The target is an antitoxin Xre/MbcA/ParS toxin-binding domain-containing protein from Stenotrophomonas.

Target sequence: MTNLEELRGPAFRAFVGLARAWKLTDSEQLLLLGCPSGADFSHWKEGDLATLGVDAITRISLLLGIYSALHAIFTDPDQADTWLRRTHANGELAGGRALDLMVCNGLPGVRQVHGQLRCLVI

Starting nanobody, numbered sequentially along the chain: QVQLVESGGGLVQPGGSLRLSCAASRSVSSFLYVGWYRQAPGKERESVASHLILLPPKYADSVKGRFTISRDNAKNTVYLQMNSLKPEDTAVYYCTTNEDLGGPNSWGQGTQVTVSS

Every structure and outcome here comes from computer prediction, and no binding has been measured.

## Mutant 1

Q: The binder's S30 (CDR1) and E99 (CDR3) each make a backbone hydrogen bond with target R13. Is S30D/E99D an upgrade over the starting design?

A: Yes, it is a predicted upgrade and becomes the best design so far. D30 keeps the bond, while D99 only grazes the arginine. Extra negative charge near R13 may help, though the contacts show no clear gain.

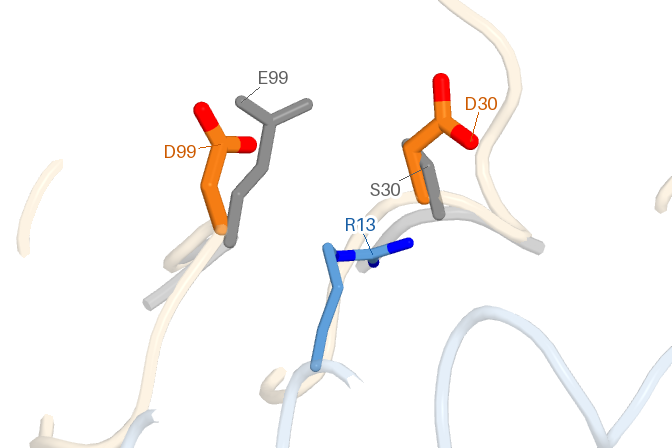
S30D/E99D beside target R13, with old side chains in gray, new ones in orange and target residues in blue. The close-ups each come from a single predicted structure, whose polar contacts are dashed; the text follows the consensus of the predictions, so the two can differ.

## Mutant 2

Q: The binder's I53 (CDR2) rests on target L7 and P10, and its L101 (CDR3) on G17, L18, L64 and Y67. Would I53V/L101V likely compromise the hold?

A: Unlikely; the hold is predicted to tighten, and both mutations are carried forward. V53 keeps only P10, V101 trades L64 for A14, and the binder's D100 gains a salt bridge with target R20. Shorter side chains may let the loops settle better against the target's helices.

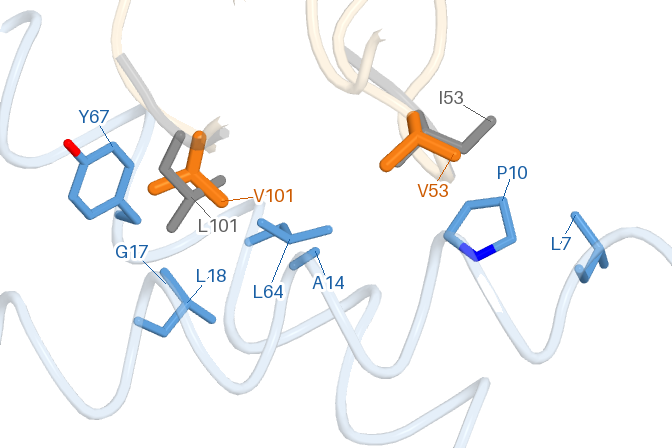
L101V and I53V with target L7, P10, A14, G17, L18, L64 and Y67.

## Mutant 3

Q: The binder's L32 (CDR1) lies against target P10, R13 and A14, while G103 (CDR3) has no lasting contact. Is L32Q/G103T worth pursuing?

A: Not for binding, which is predicted to be about unchanged, so neither mutation is kept. Q32 hydrogen-bonds to the P10 backbone and still covers R13 and A14, while T103 stays clear. The binder's D99 and D100 gain bonds to R13, but its S29 loses one, and L54 and L55 shed some packing. Gains and losses may cancel.

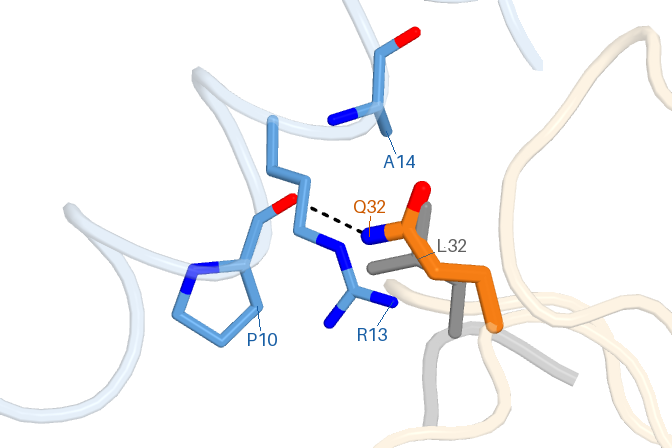
L32Q with target P10, R13 and A14.

## Mutant 4

Q: The binder's D30 has a backbone bond with target R13, V53 touches P10, and D100 pairs with R20. Is D30N/V53I/D100S an upgrade over the best design so far?

A: No, it is a large predicted downgrade. N30 keeps the backbone bond and I53 regains L7, but S100 hardly reaches R20, and the binder's S29 lets go of R13. Removing acids that face the target's arginines is a plausible cause.

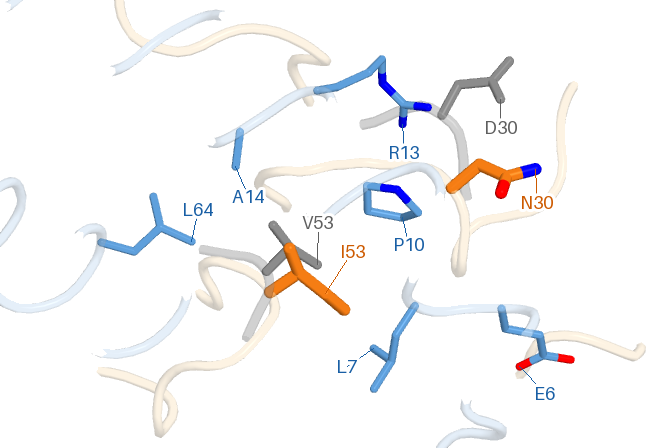
V53I and D30N with target E6, L7, P10, R13, A14 and L64.

## Mutant 5

Q: The binder's D30 bonds with target R13, V101 sits against A14, G17, L18 and Y67, and N105 (CDR3) has no regular partner. Would D30S/V101L/N105Q likely compromise the hold?

A: Yes, the predicted hold is much weaker. S30 keeps the backbone bond, L101 swaps A14 for L64, Q105 stays clear, and the binder's G102 gains a backbone bond with Y67. The contacts give no obvious reason, though the mutant undoes part of each earlier improvement.

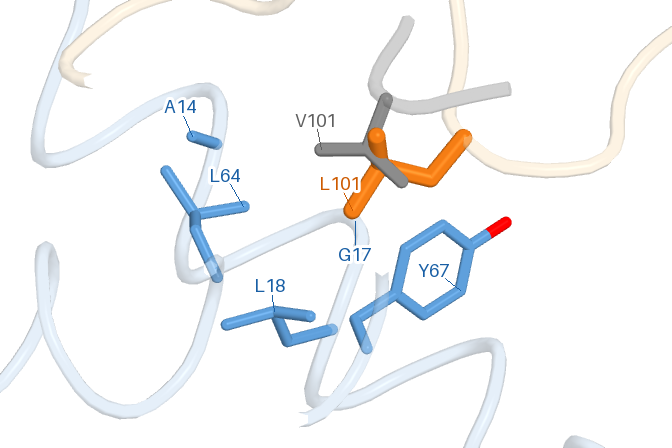
V101L with target A14, G17, L18, L64 and Y67.

## Mutant 6

Q: The binder's F31 (CDR1) makes no steady contact, and L32 covers target P10, R13 and A14. Is F31L/L32Q worth pursuing?

A: No, it is predicted to bind far worse. L31 also stays off the target, and Q32 touches R13 and A14 without the P10 bond seen in mutant 3. The binder's L54 loses target L7, and V101 loses L18. A polar side chain that gives up packing and gains no hydrogen bond may be a poor trade.

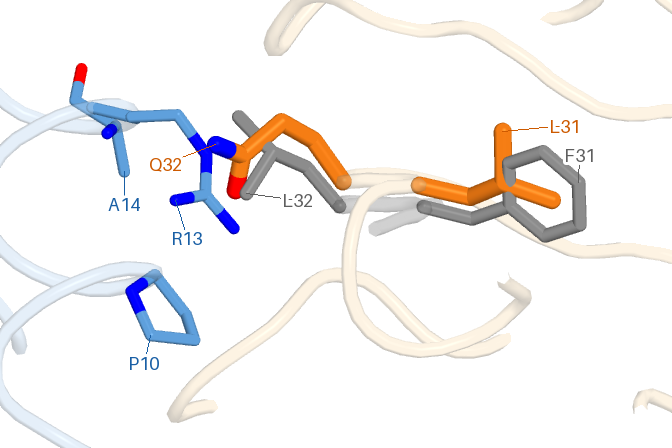
L32Q and F31L with target P10, R13 and A14.

## Mutant 7

Q: The binder's L52 (CDR2) brushes target L64, and D100 forms a salt bridge with R20. Is L52E/D100Q an upgrade?

A: No, the model makes it a steep downgrade. The binder shifts on the target, with E52 just skimming S68, Q100 scarcely meeting R20, and S29 losing its bond to R13. Placing a charge near a hydrophobic patch and removing the salt bridge could both contribute.

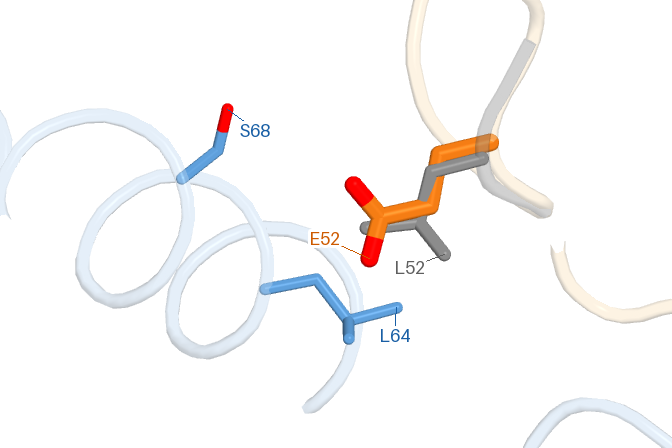
L52E with target L64 and S68.

## Mutant 8

Q: The binder's D30 has its backbone bond with target R13, and V101 nestles among A14, G17, L18 and Y67. Would D30E/V101R likely compromise the hold?

A: Yes, severely, in the prediction. The model cannot place the binder reliably, so there are no new contacts to read. A long, positive arginine probably suits this largely nonpolar spot poorly, although D30E may share the blame.

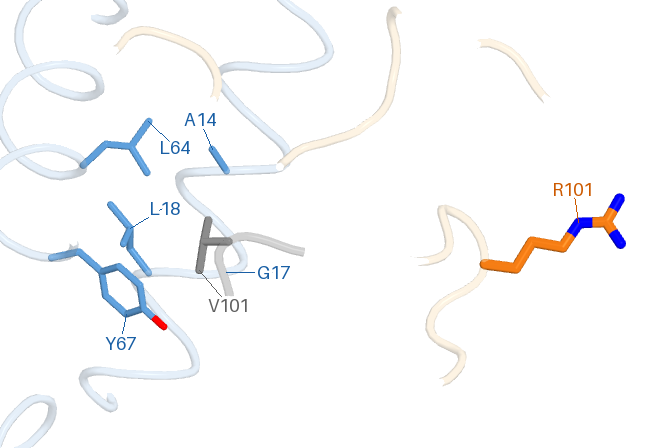
V101R laid onto the earlier design's pose, with target A14, G17, L18, L64 and Y67.

## Mutant 9

Q: The binder's V53 touches target P10, D100 pairs with R20, and V101 meets A14, G17, L18 and Y67. Is V53W/D100Y/V101P worth pursuing?

A: No, predicted binding is much worse. W53 spreads over L7, P10, A11, I57, I60, S61 and L64, and P101 keeps the valine's partners. However, Y100 forms no salt bridge, the binder's L32 leaves P10 and R13, and its positive R26 comes close to R13. The broader packing seems unable to offset the poorer charge match.

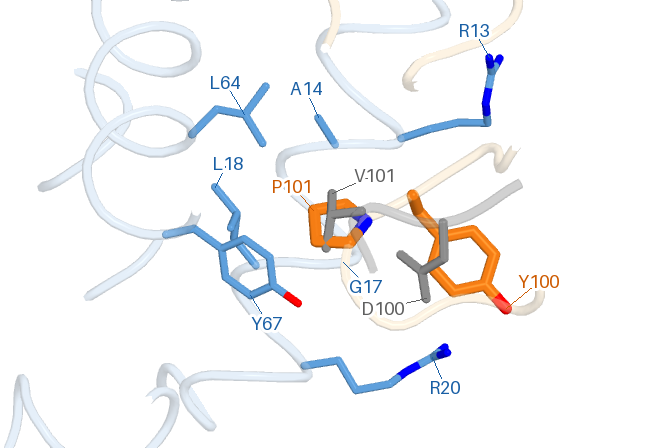
V101P and D100Y with target R13, A14, G17, L18, R20, L64 and Y67.

## Mutant 10

Q: The binder's D99 has no stable contact, D100 pairs with target R20, and V101 occupies the patch around A14 and L18. Is D99E/D100E/V101L an upgrade?

A: No, it is a predicted downgrade. E99 only brushes R13, E100 keeps the salt bridge, and L101 exchanges A14 for L64 and adds a backbone bond with R20. The binder's S29 loses its bond to R13. With charge unchanged, the longer side chains may simply fit less well.

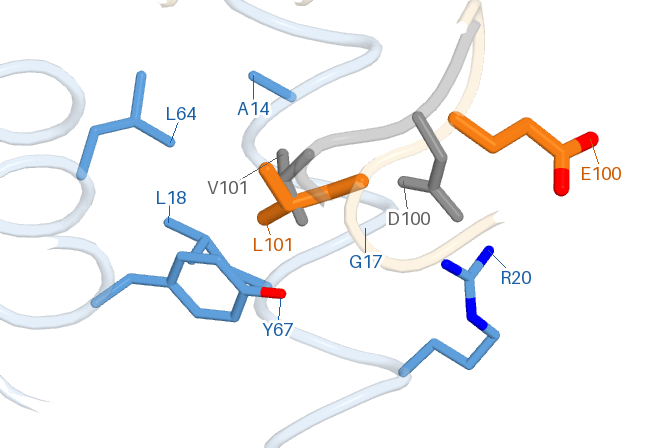
V101L and D100E with target A14, G17, L18, R20, L64 and Y67.

## Mutant 11

Q: The binder's L54 (CDR2) tucks against target L7, A11, I60, S61 and L64, and D100 pairs with R20. Would L54M/D100E likely compromise the hold?

A: Yes, the computed hold loosens greatly. M54 and E100 keep their predecessors' partners, but the binder's V101 loses L18 and S29 loses R13. These small changes hardly explain so large a drop, though both new side chains are more flexible and may be harder to hold in place.

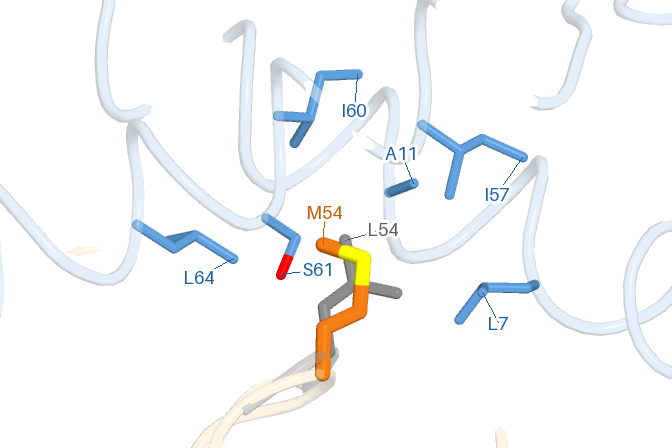
L54M with target L7, A11, I57, I60, S61 and L64.

## Mutant 12

Q: The binder's F31 and D99 lack steady contacts, while L32 lies on target P10, R13 and A14. Is F31L/L32Q/D99E worth pursuing?

A: Yes, it is predicted to bind better and becomes the best design so far. L31 stays off the target, Q32 bonds to the P10 backbone, and E99 makes a backbone bond with R13. The binder's D100 now pairs with R13, L52 settles on L64, and G102 bonds with Y67, though S29, L54 and L55 give up some contact. Only D99E separates this from mutant 6, so it makes the difference in this background, perhaps by organizing the loops around R13.

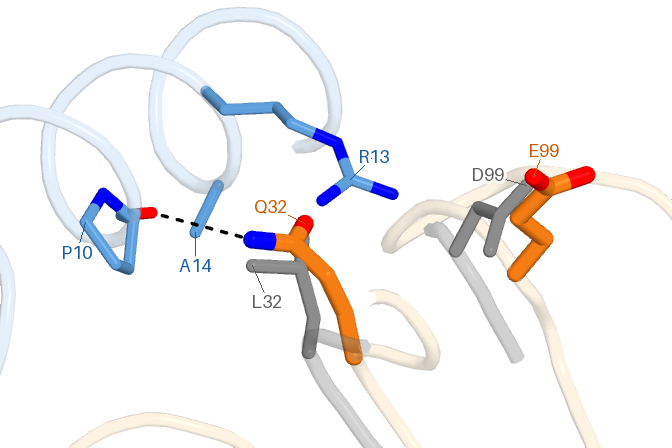
L32Q and D99E with target P10, R13 and A14.

## Mutant 13

Q: The binder's V53 now only skims target P10, A14 and L64, and L55 (CDR2) rests on L64. Is V53T/L55F an upgrade over the best design so far?

A: No, it is a major predicted downgrade, and the model finds no trustworthy arrangement for the complex. Threonine brings a hydroxyl to a nonpolar surface, and phenylalanine may be too bulky beside L64, but neither is tested alone.

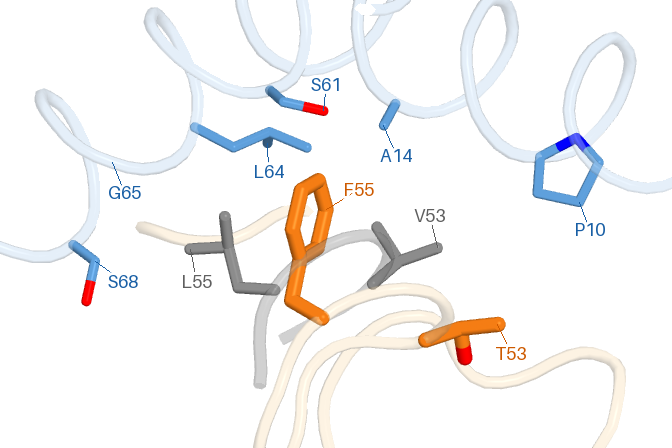
L55F and V53T laid onto the earlier design's pose, with target P10, A14, S61, L64, G65 and S68.

## Mutant 14

Q: The binder's Q32 bonds to the backbone of target P10 and covers R13 and A14, while L52 and L55 lean on L64. Would Q32K/L52W/L55F likely compromise the hold?

A: Yes, the predicted hold is far weaker, and the binder's position is again uncertain. Lysine could repel R13, and the aromatic rings could crowd L64. L55F is shared with mutant 13, which makes it a suspect without proving it responsible.

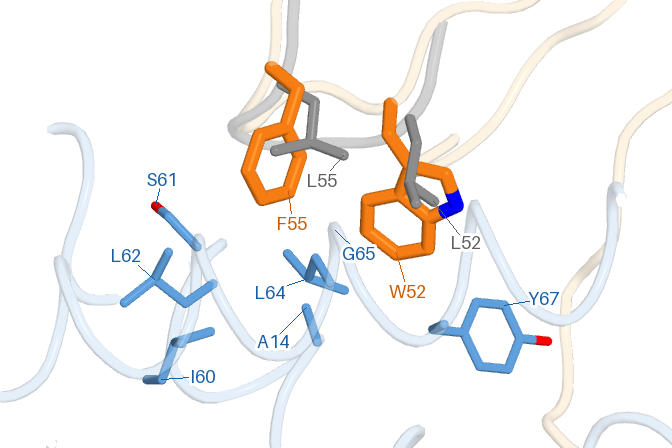
L55F and L52W laid onto the earlier design's pose, with target A14, I60, S61, L62, L64, G65 and Y67.

## Mutant 15

Q: The binder's Q32 meets target P10, R13 and A14, and G103 has no lasting contact. Is Q32Y/G103R worth pursuing?

A: No, it is expected to bind far worse. Y32 lies on A14 and L64 without the P10 bond, while R103 reaches target H71, F74, T75 and P77. The binder's D30 gains a salt bridge with R13, but E99 loses its bond there, D100 switches to R20, and V101 leaves L64. The outlying contacts apparently do not repay this rearrangement at the center.

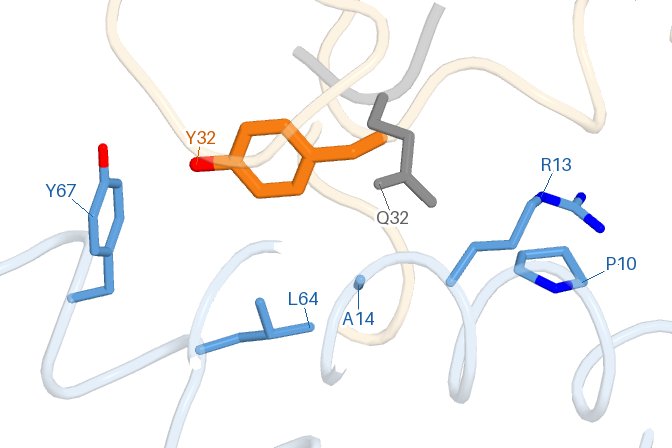
Q32Y with target P10, R13, A14, L64 and Y67.

## Mutant 16

Q: The binder's Q32 hydrogen-bonds to the backbone of target P10, and D100 pairs with R13. Is Q32L/D100E an upgrade?

A: No, it is a large predicted downgrade. L32 covers P10, R13 and A14 but cannot make the side-chain hydrogen bond, and E100 pairs with R20 instead. The binder's L54 gains contacts, but V101 loses L18 and L64, and G102 loses Y67. The longer acid may unseat CDR3, which would fit V101 also losing L18 in mutant 11.

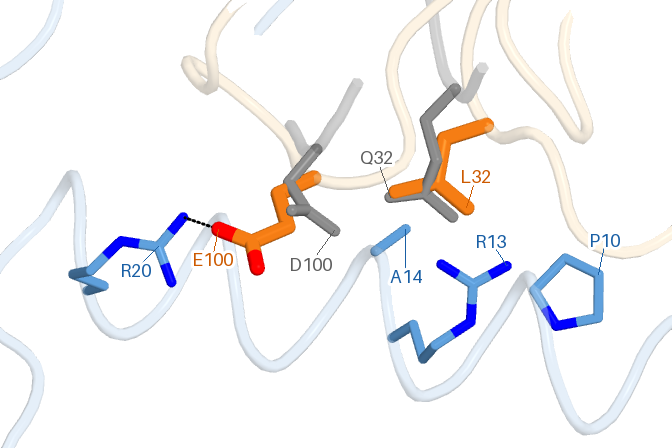
Q32L and D100E with target P10, R13, A14 and R20.

## What the target wants

Mutant 12 is the best design overall, predicted with a confident interface to bind far better than the start. It carries S30D/F31L/L32Q/I53V/L101V, with position 99 back to glutamate.

Final sequence: QVQLVESGGGLVQPGGSLRLSCAASRSVSDLQYVGWYRQAPGKERESVASHLVLLPPKYADSVKGRFTISRDNAKNTVYLQMNSLKPEDTAVYYCTTNEDVGGPNSWGQGTQVTVSS

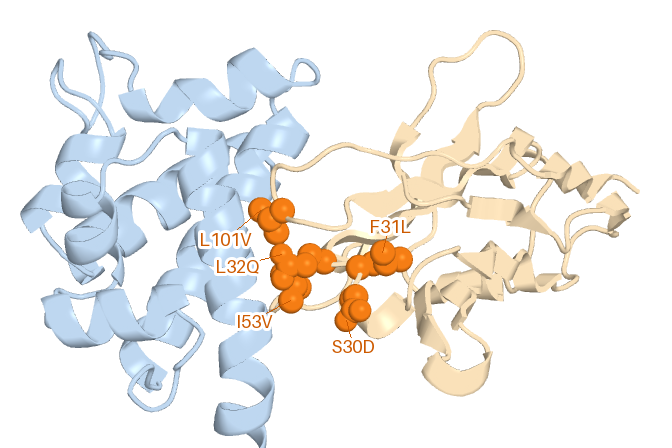
The final complex, with the target in pale blue, the binder in pale orange and side chains that differ from the start as orange spheres.

The predictions favor acidic binder residues around target R13: D30 and E99 make backbone bonds with it, and D100 forms a salt bridge. Every mutant that replaces D30 or D100 fares worse, even with glutamate, though always alongside other mutations. Glutamine at binder position 32 can bond to the target's P10 backbone, but its value depends on context, and the predicted gain comes only together with L31 and E99.

On the target's nonpolar surface, the predictions favor modest aliphatic side chains. The binder's L52, L54 and L55 gather around target L64, with L54 also on A11 and a small valine at 53. V101 fits among A14, G17, L18, L64 and Y67. At the edge, the binder's K58 hydrogen-bonds to target S68, and G102 to Y67.

The predictions argue against aromatic bulk at binder positions 52, 53 and 55, charge on the nonpolar patch, and positive residues near R13. Extra contacts alone do not secure better predicted binding.